The target was the N-acyltransferase YncA.

Target sequence: MEIRDAQPADLPAILAIHNDAVENSTAIWSEEKADLAEREAWLAERRAGGFPVLVAIVDGELGGYASYGPFRSKSGYKHTVENSVYVADGFYRRGIAEALMNALIERAQESDVHVVVAAIEESNHASVALHRKLGFRVTGQMPQVGIKFGRWLDLVLMQRIL

Starting minibinder sequence: QSAEEELDEILAAMKAVAARHRENKAAGGDEAERQALLKMIERVIQRLRTVVAKFPPDDKTDDAQRARRLLRNALWLQERIRS

Backbone model:
Amino acid sequence: MEIRDAQPADLPAILAIHNDAVENSTAIWSEEKADLAEREAWLAERRAGGFPVLVAIVDGELGGYASYGPFRSKSGYKHTVENSVYVADGFYRRGIAEALMNALIERAQESDVHVVVAAIEESNHASVALHRKLGFRVTGQMPQVGIKFGRWLDLVLMQRIL
Amino acid sequence: QSAEEELDEILAAMKAVAARHRENKAAGGDEAERQALLKMIERVIQRLRTVVAKFPPDDKTDDAQRARRLLRNALWLQERIRS
């Protein structure tokens, strides 16, 4: 397994993972699928802000990706980032999410990031367990702040202070 | 030059060392490159120690806290390059 920075050639695979999460899960609280132009703009914006986008390559295939970006826009949050991690369908239970998150935390430690925040849908117990394993602690719960598939969704906020 | 501006320059230098370290490991770990990176991170650490020294130990301003955090992270990166 190779973890590296994303390149433009990775964007079709990243887009497929993103749109699968939009369509088939509560990992992303939007029902509007992206197109390639949107993912190109997203990668460019992450790079311009100095934020990493990492991919996991397994047997020549993109098995997942992770990134962090601003937690909130106001300048008081400038040392706080929010992470995201996604694993491609068929690549679960290979340690990809953990490898991506470990590499992402190393990038944060090489930077002036002070806090990493994870925002996780409450029933995603695997993600909560992974983040807890990686030193994140639950610091907030926000019931019914989202809606998707006709259901109210609860948000769990976890953070790691570096 | 303000502390904020100096810390921005130091951060850019630290990130460059980190990126080159990842590239060197991916290429098989050239010893001459590793030694060059150790010299570069040592200069980063010395700049950070000088900046940190300008703040009282109980100074909780953003610049003081940022300088101390960057120094800790530069020391961590140095150990990663040594190992």

All structures and binding outcomes here were predicted by a computer model, and none was measured.

The first mutant changed the binder's Met14 to Asn and Arg22 to Trp, both in helix 1. Met14 had rested against the target's Glu110, while Arg22 formed a salt bridge with that glutamate and lay against the target's Arg107, despite their like charges. The mutant ranked far worse than the starting design, and the model could not place it reliably. Losing both a nonpolar contact and a charge partner for Glu110 was a plausible cause. The starting design remained the template, the best design so far and the basis for the next mutant.

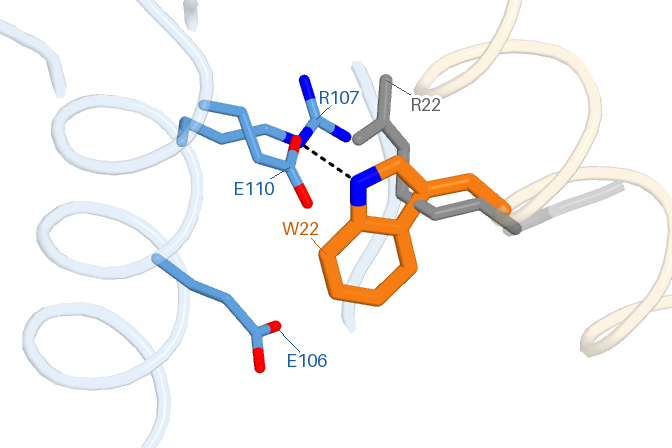
Arg22 to Trp near the target's Glu106, Arg107 and Glu110, with the old side chain in gray, the new one in orange and target residues in blue. Here and below, any dashes link polar atoms that lie close in one sampled model; the discussion ignores those that don't recur across predictions.

Next, Ala18 to Ser in helix 1 was paired with Arg66 to Leu in helix 3. Ala18 had touched the target's Glu110, and Arg66 had made a salt bridge with the target's Asp112. By the model, this mutant was much less likely to bind. No dependable bound structure emerged, and the pair was dropped. Leucine cannot pair with an acid as arginine does, although the polar serine may also have contributed.

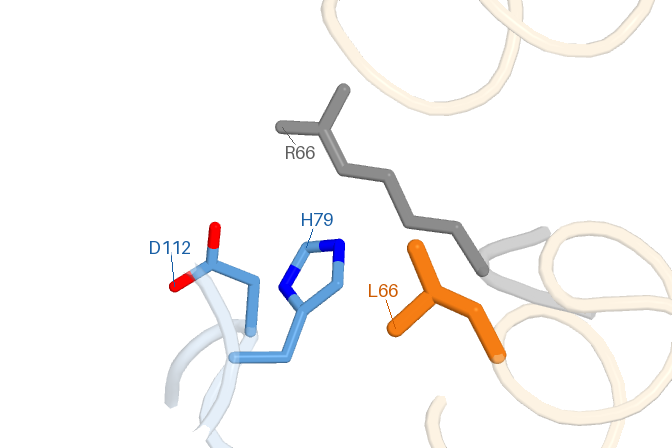
Arg66 to Leu beside the target's His79 and Asp112.

The third mutant combined Glu42 to Ala and Leu48 to Phe in helix 2 with Asp62 to Val and Arg80 to Lys in helix 3. Neither helix 2 residue had a lasting contact with the target. Asp62 had formed a salt bridge with the target's Lys78 and a hydrogen bond with its His79, and Arg80 had paired with its Glu106. The combination ranked better and became the template.

Lys80 now bridged to both Glu106 and Glu110 of the target, while Ala42, Phe48 and Val62 made no persistent contact. Elsewhere, the binder's Glu4 took over the pairing with Lys78, its Asp8 came near the like-charged target Asp112, and its Asn73 lost a hydrogen bond to the backbone of the target's Ser111. The new salt bridges may have outweighed the losses, but no single substitution could be credited.

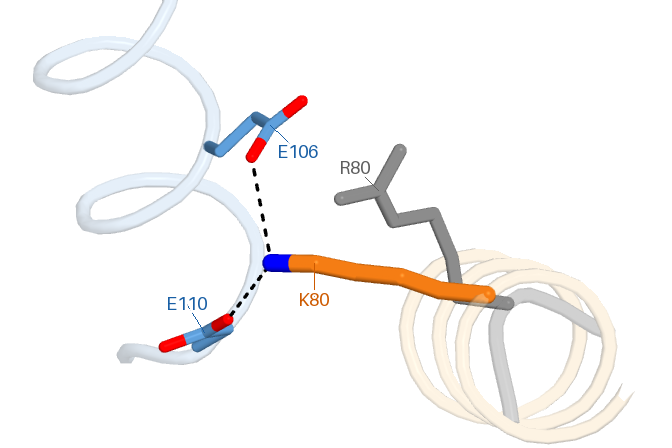
Arg80 to Lys with the target's Glu106 and Glu110.

Lys80 to Phe then altered the residue that paired with the target's Glu106 and Glu110. This was predicted to impair binding severely. The phenylalanine only grazed the glutamates, suggesting that this acidic patch needed a positive charge that an aromatic ring could not supply. Lys80 stayed.

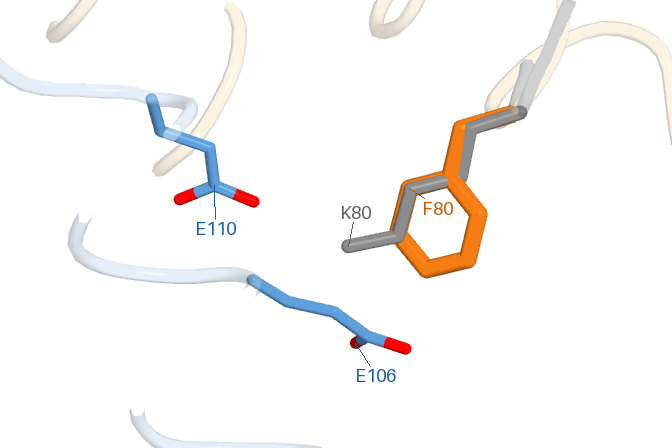
Lys80 to Phe with the target's Glu106 and Glu110.

Another mutant carried Ala18 to Leu, Arg22 to Glu, Asn73 to His and Lys80 to Arg. Ala18, Arg22 and Lys80 had all met the target's Glu110, and Asn73, in helix 3, had lain against the target's Gln109 and hydrogen bonded to its backbone. The mutant ranked far below the template and was set aside. Its position on the target was uncertain, but Glu22 would have put a negative charge near Glu110, and Leu18 may have crowded the same spot.

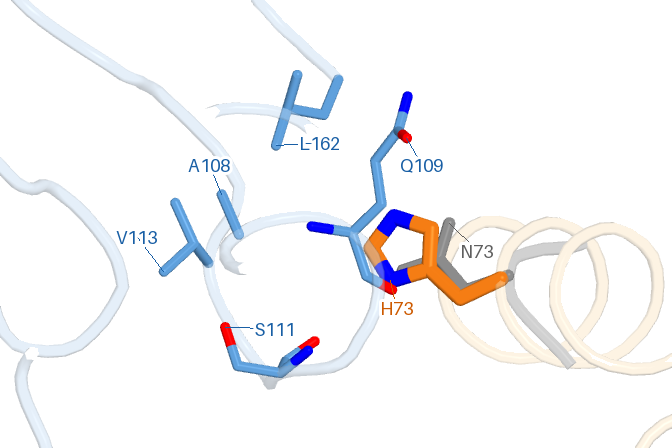
Asn73 to His among the target's Ala108, Gln109, Ser111, Val113 and Leu162.

Met14 to Lys and Asn73 to Arg were tried together, replacing contacts with the target's Glu110 and Gln109, respectively. The model judged the mutant less likely to bind, so the template stood. Lys14 hydrogen bonded to the target backbone at Gln109 and Glu110, and Arg73 did so at Ser111 and Val113. However, the binder's Lys15, Arg72 and Trp76 lost their respective contacts with the target's Ser111, Leu162 and Glu110. The long side chains seemed to have gained their hydrogen bonds at the expense of their neighbors.

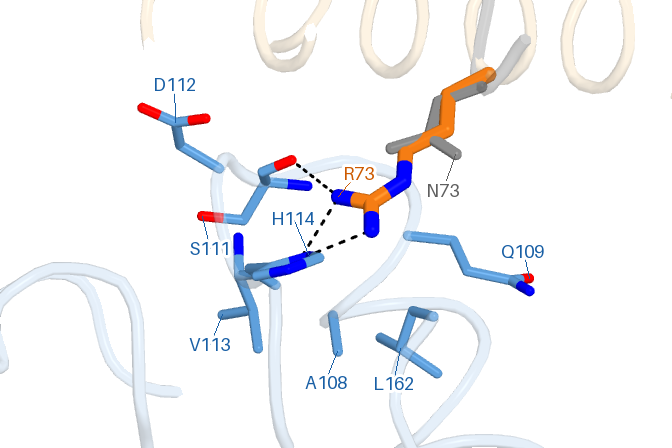
Asn73 to Arg with nearby target residues, including Gln109, Ser111 and Val113.

Met14 to Phe, on its own, changed the helix 1 side chain resting on the target's Glu110. It was predicted to improve binding and was carried forward. Phe14 lay against the same glutamate, while the binder's Leu11 lost contact with the target's Ser111. No new partner explained the gain, though a rigid ring may have covered the glutamate's nonpolar stem better than flexible methionine.

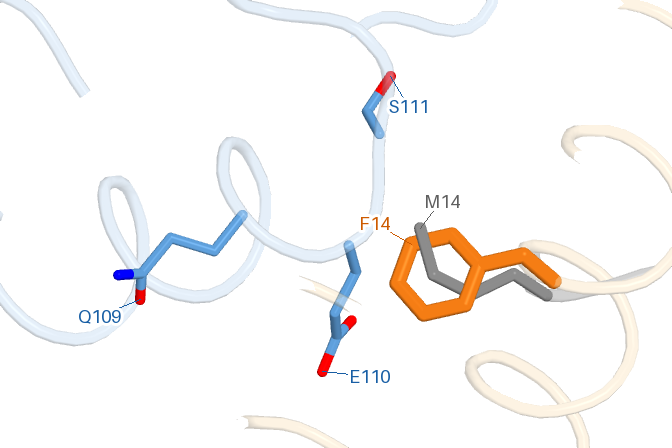
Met14 to Phe beside the target's Gln109, Glu110 and Ser111.

The following mutant joined two reversions, Phe14 to Met and Phe48 to Leu, with Asn73 to Ile and Trp76 to Tyr. Phe14 had touched the target's Glu110, Phe48 had no stable partner, Asn73 had bonded to the target's Gln109, and Trp76 in helix 3 had spanned its Glu106, Gln109 and Glu110. The result ranked far worse and was not kept. The model found no convincing complex. Giving up Phe14 probably cost something, and isoleucine's side chain could not form the hydrogen bond that asparagine had made.

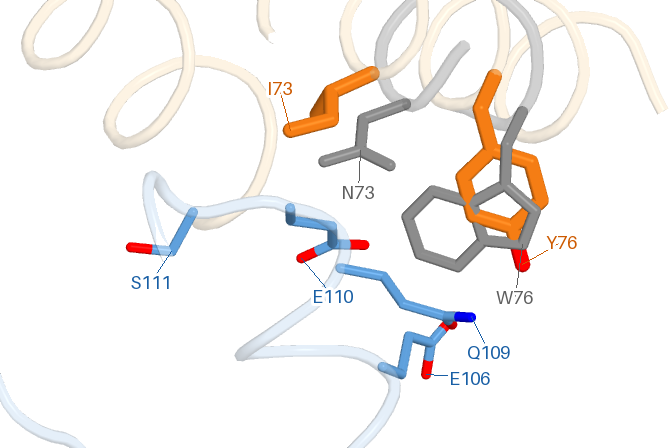
Asn73 to Ile and Trp76 to Tyr with the target's Glu106, Gln109, Glu110 and Ser111.

Phe14 to Ile, Lys15 to Arg, Arg22 to Phe and Arg66 to Glu came next. On the target, Phe14 had contacted Glu110 and Lys15 had contacted Ser111, while Arg22 and Arg66 formed salt bridges with Glu110 and Asp112. Binding became far less likely, by the model, and the template was retained. No trustworthy placement was found, perhaps because both salt bridges were removed and Glu66 would have repelled Asp112.

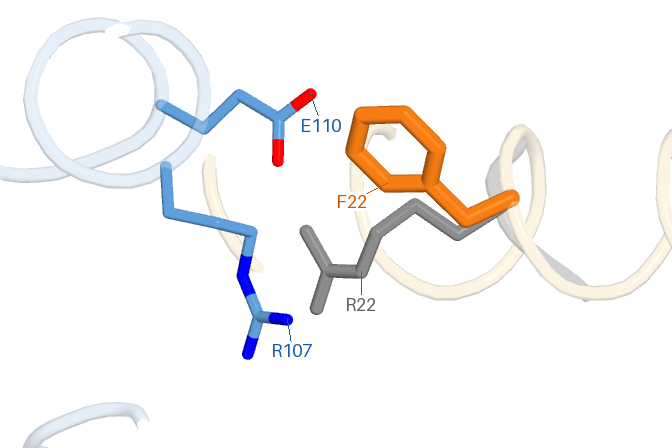
Arg22 to Phe near the target's Arg107 and Glu110, with the mutant laid onto the template's pose.

Ala18 to Gly and Leu77 to Val shortened two binder side chains near the target's Glu110. Ala18 had sat against it, whereas Leu77, in helix 3, had only brushed it. This mutant ranked worse and was discarded. Both new residues made only marginal contact with Glu110. Glycine lacks alanine's methyl group and tends to destabilize helices, which could explain the decline, although valine is also a poorer helix former than leucine.

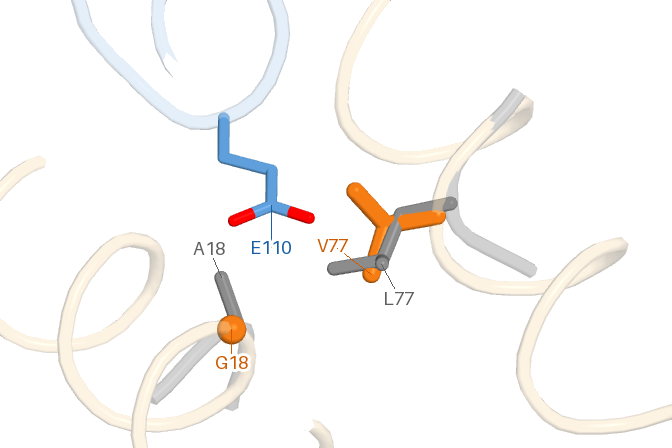
Ala18 to Gly and Leu77 to Val around the target's Glu110.

Ala13 to Val changed a helix 1 position with no consistent target contact. The mutant ranked about level with the template and was not adopted. Valine did not engage the target either, which probably explained the indifference.

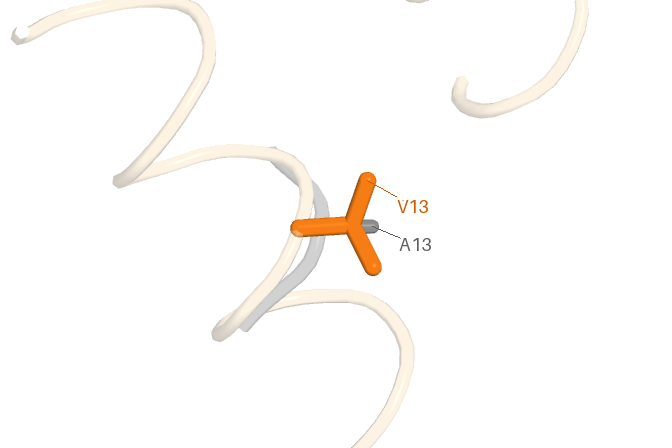
Ala13 to Val, with no target residue close enough to be drawn.

Lys15 to Ile replaced the helix 1 residue that leaned on the target's Ser111. A large impairment of binding was predicted, and the template kept its lysine. Ile15 lost the Ser111 contact and scarcely reached the target's Glu110. In these surroundings, a stiff, branched side chain may have been unable to settle where flexible lysine had.

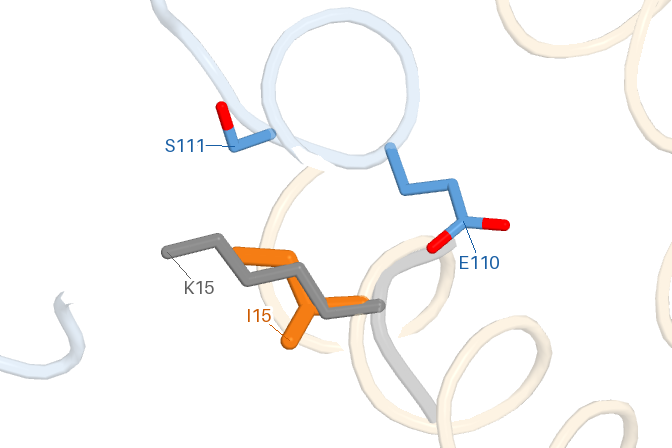
Lys15 to Ile near the target's Glu110 and Ser111.

Trp76 to Asn exchanged the large ring lying across the target's Glu106, Gln109 and Glu110 for a small amide. Predicted binding was essentially unchanged, and the template stayed as it was. Asn76 made no sustained contact with the target, so the tryptophan apparently contributed less than its broad footprint suggested.

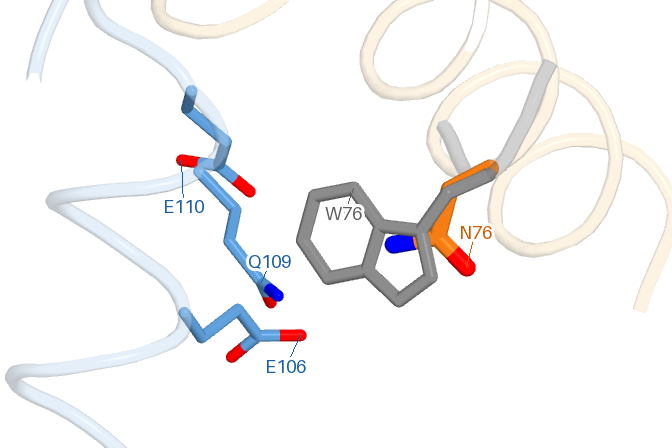
Trp76 to Asn with the target's Glu106, Gln109 and Glu110.

Ala18 to His was then combined with Lys80 to Arg. In this template, Ala18 touched the target's Glu110 and Lys80 paired with its Glu106. The mutant ranked much worse and was dropped, with no well-defined binding mode. Because arginine at position 80 had made a salt bridge in the starting design, the bulky histidine was the likelier cause, though it was not tested alone.

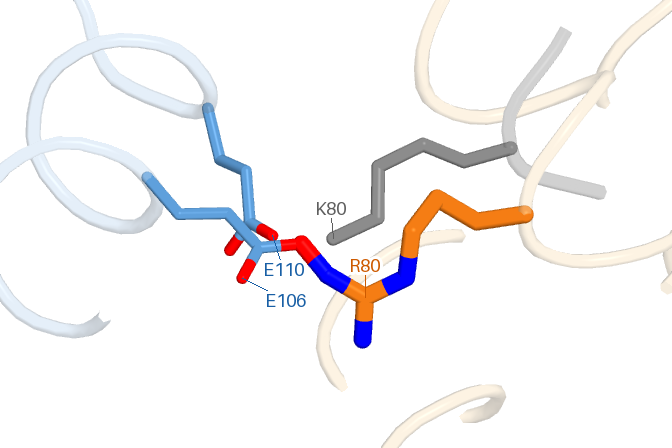
Lys80 to Arg beside the target's Glu106 and Glu110.

Ala18 to Asn and Leu70 to Asn put amides in place of nonpolar side chains. Ala18 had met the target's Glu110, and Leu70 in helix 3 had rested on its Asp112. The model rated this mutant far less likely to bind, and it was not kept. Its bound arrangement was unresolved. Burying polar groups without hydrogen bond partners is costly, which might have applied at either position.

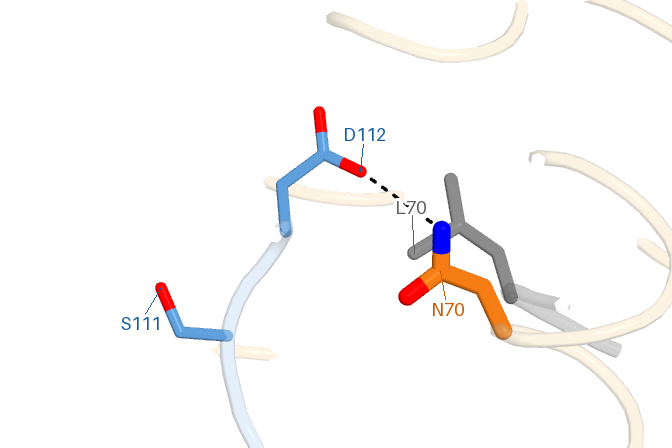
Leu70 to Asn near the target's Ser111 and Asp112.

Ala18 to Ser was paired with Asn73 to Glu, altering the contact with the target's Glu110 and the hydrogen bond to its Gln109 backbone. The pair was predicted to impair binding greatly, leaving the template in place. The model could not settle on a complex. Glutamate's side chain normally cannot donate a hydrogen bond and would have added negative charge near an acidic surface, though the serine's share remained unknown.

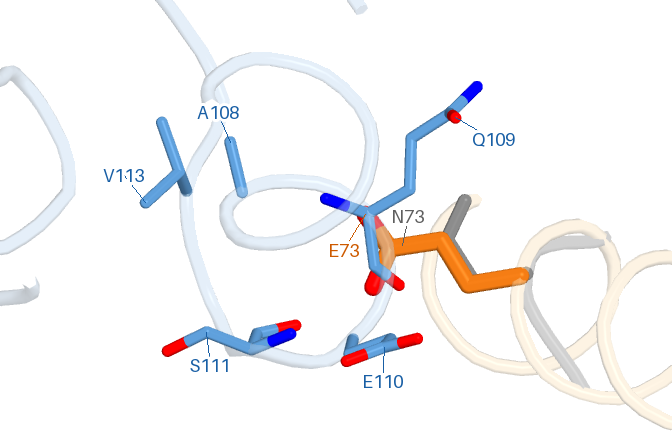
Asn73 to Glu, laid onto the template's pose, near target residues including Gln109, Glu110 and Ser111.

Leu11 to Ala and Lys15 to Ile changed positions one turn apart in helix 1. Leu11 had lain against the target's Asp112, and Lys15 against its Ser111. This mutant ranked better and became the template. Ala11 hardly reached Asp112, while Ile15 sat against Ser111, a contact it had missed when introduced alone. Since Lys15 to Ile by itself had ranked far worse on the same template, trimming residue 11 probably gave the isoleucine room to fit. The effect of a substitution could thus depend on its neighbor, although Leu11 to Ala was never tried separately.

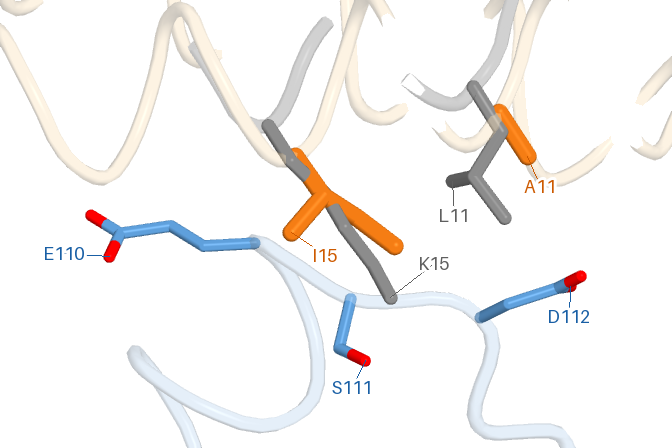
Lys15 to Ile and Leu11 to Ala with the target's Glu110, Ser111 and Asp112.

A further mutant carried Glu4 to Ala, Ala18 to Leu, Arg69 to Pro and Asn73 to Leu. Glu4 had paired with the target's Lys78, Ala18 had touched its Glu110, and Asn73 had bonded to its Gln109. Arg69 had formed a salt bridge with the target's Asp112, hydrogen bonded to its Val113 backbone, and lain against Val113 and His114. The mutant ranked far worse and was rejected. It had no reliable placement, plausibly because several polar contacts were removed at once and proline would have disrupted helix 3.

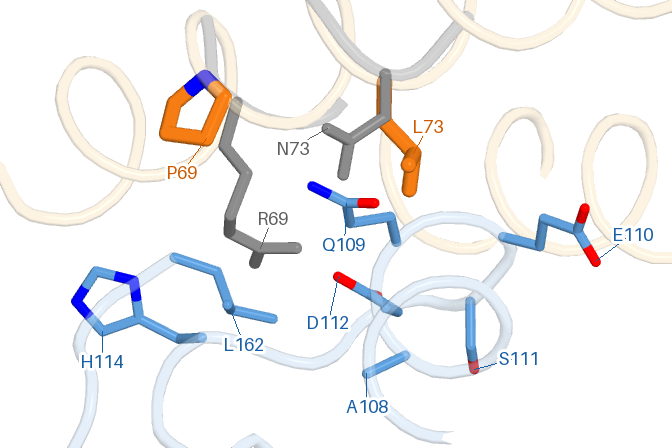
Arg69 to Pro and Asn73 to Leu, laid onto the template's pose, with target residues including Gln109, Asp112 and His114.

The best design overall carried Leu11 to Ala, Met14 to Phe, Lys15 to Ile, Glu42 to Ala, Leu48 to Phe, Asp62 to Val and Arg80 to Lys. It ranked far better than the starting design, and its interface was predicted with confidence.

Final minibinder sequence: QSAEEELDEIAAAFIAVAARHRENKAAGGDEAERQALLKMIARVIQRFRTVVAKFPPDDKTVDAQRARRLLRNALWLQEKIRS

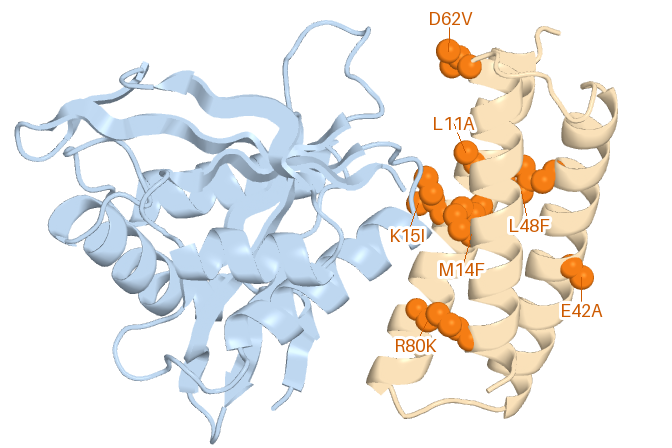
The whole final complex, with the target in pale blue, the binder in pale orange and the side chains that differ from the start as orange spheres.

The predictions favored a binder whose helices 1 and 3 met the target's acidic residues with positive charges: Lys80 for Glu106 and Glu110, Arg22 for Glu110, and Arg66 and Arg69 for Asp112. Of these, only position 80 was tested alone. They also favored close nonpolar packing, with an aromatic Phe14 and a small Ala18 against the target's Glu110, Leu70 against its Asp112, and Ile15 against its Ser111 when accompanied by Ala11. The binder's Asn73 and Arg72 supplied hydrogen bonds to the target backbone, and Glu4 paired with the target's Lys78. Binder positions 13 and 76 tolerated the changes tried.

The predictions disfavored replacing the binder's positive charges at the salt bridges with hydrophobic or acidic residues, and placing Ile15 beside Leu11. Every mutant that altered Ala18 or Asn73 also ranked lower. Those substitutions always came with others, so keeping both residues was the cautious reading of the predictions.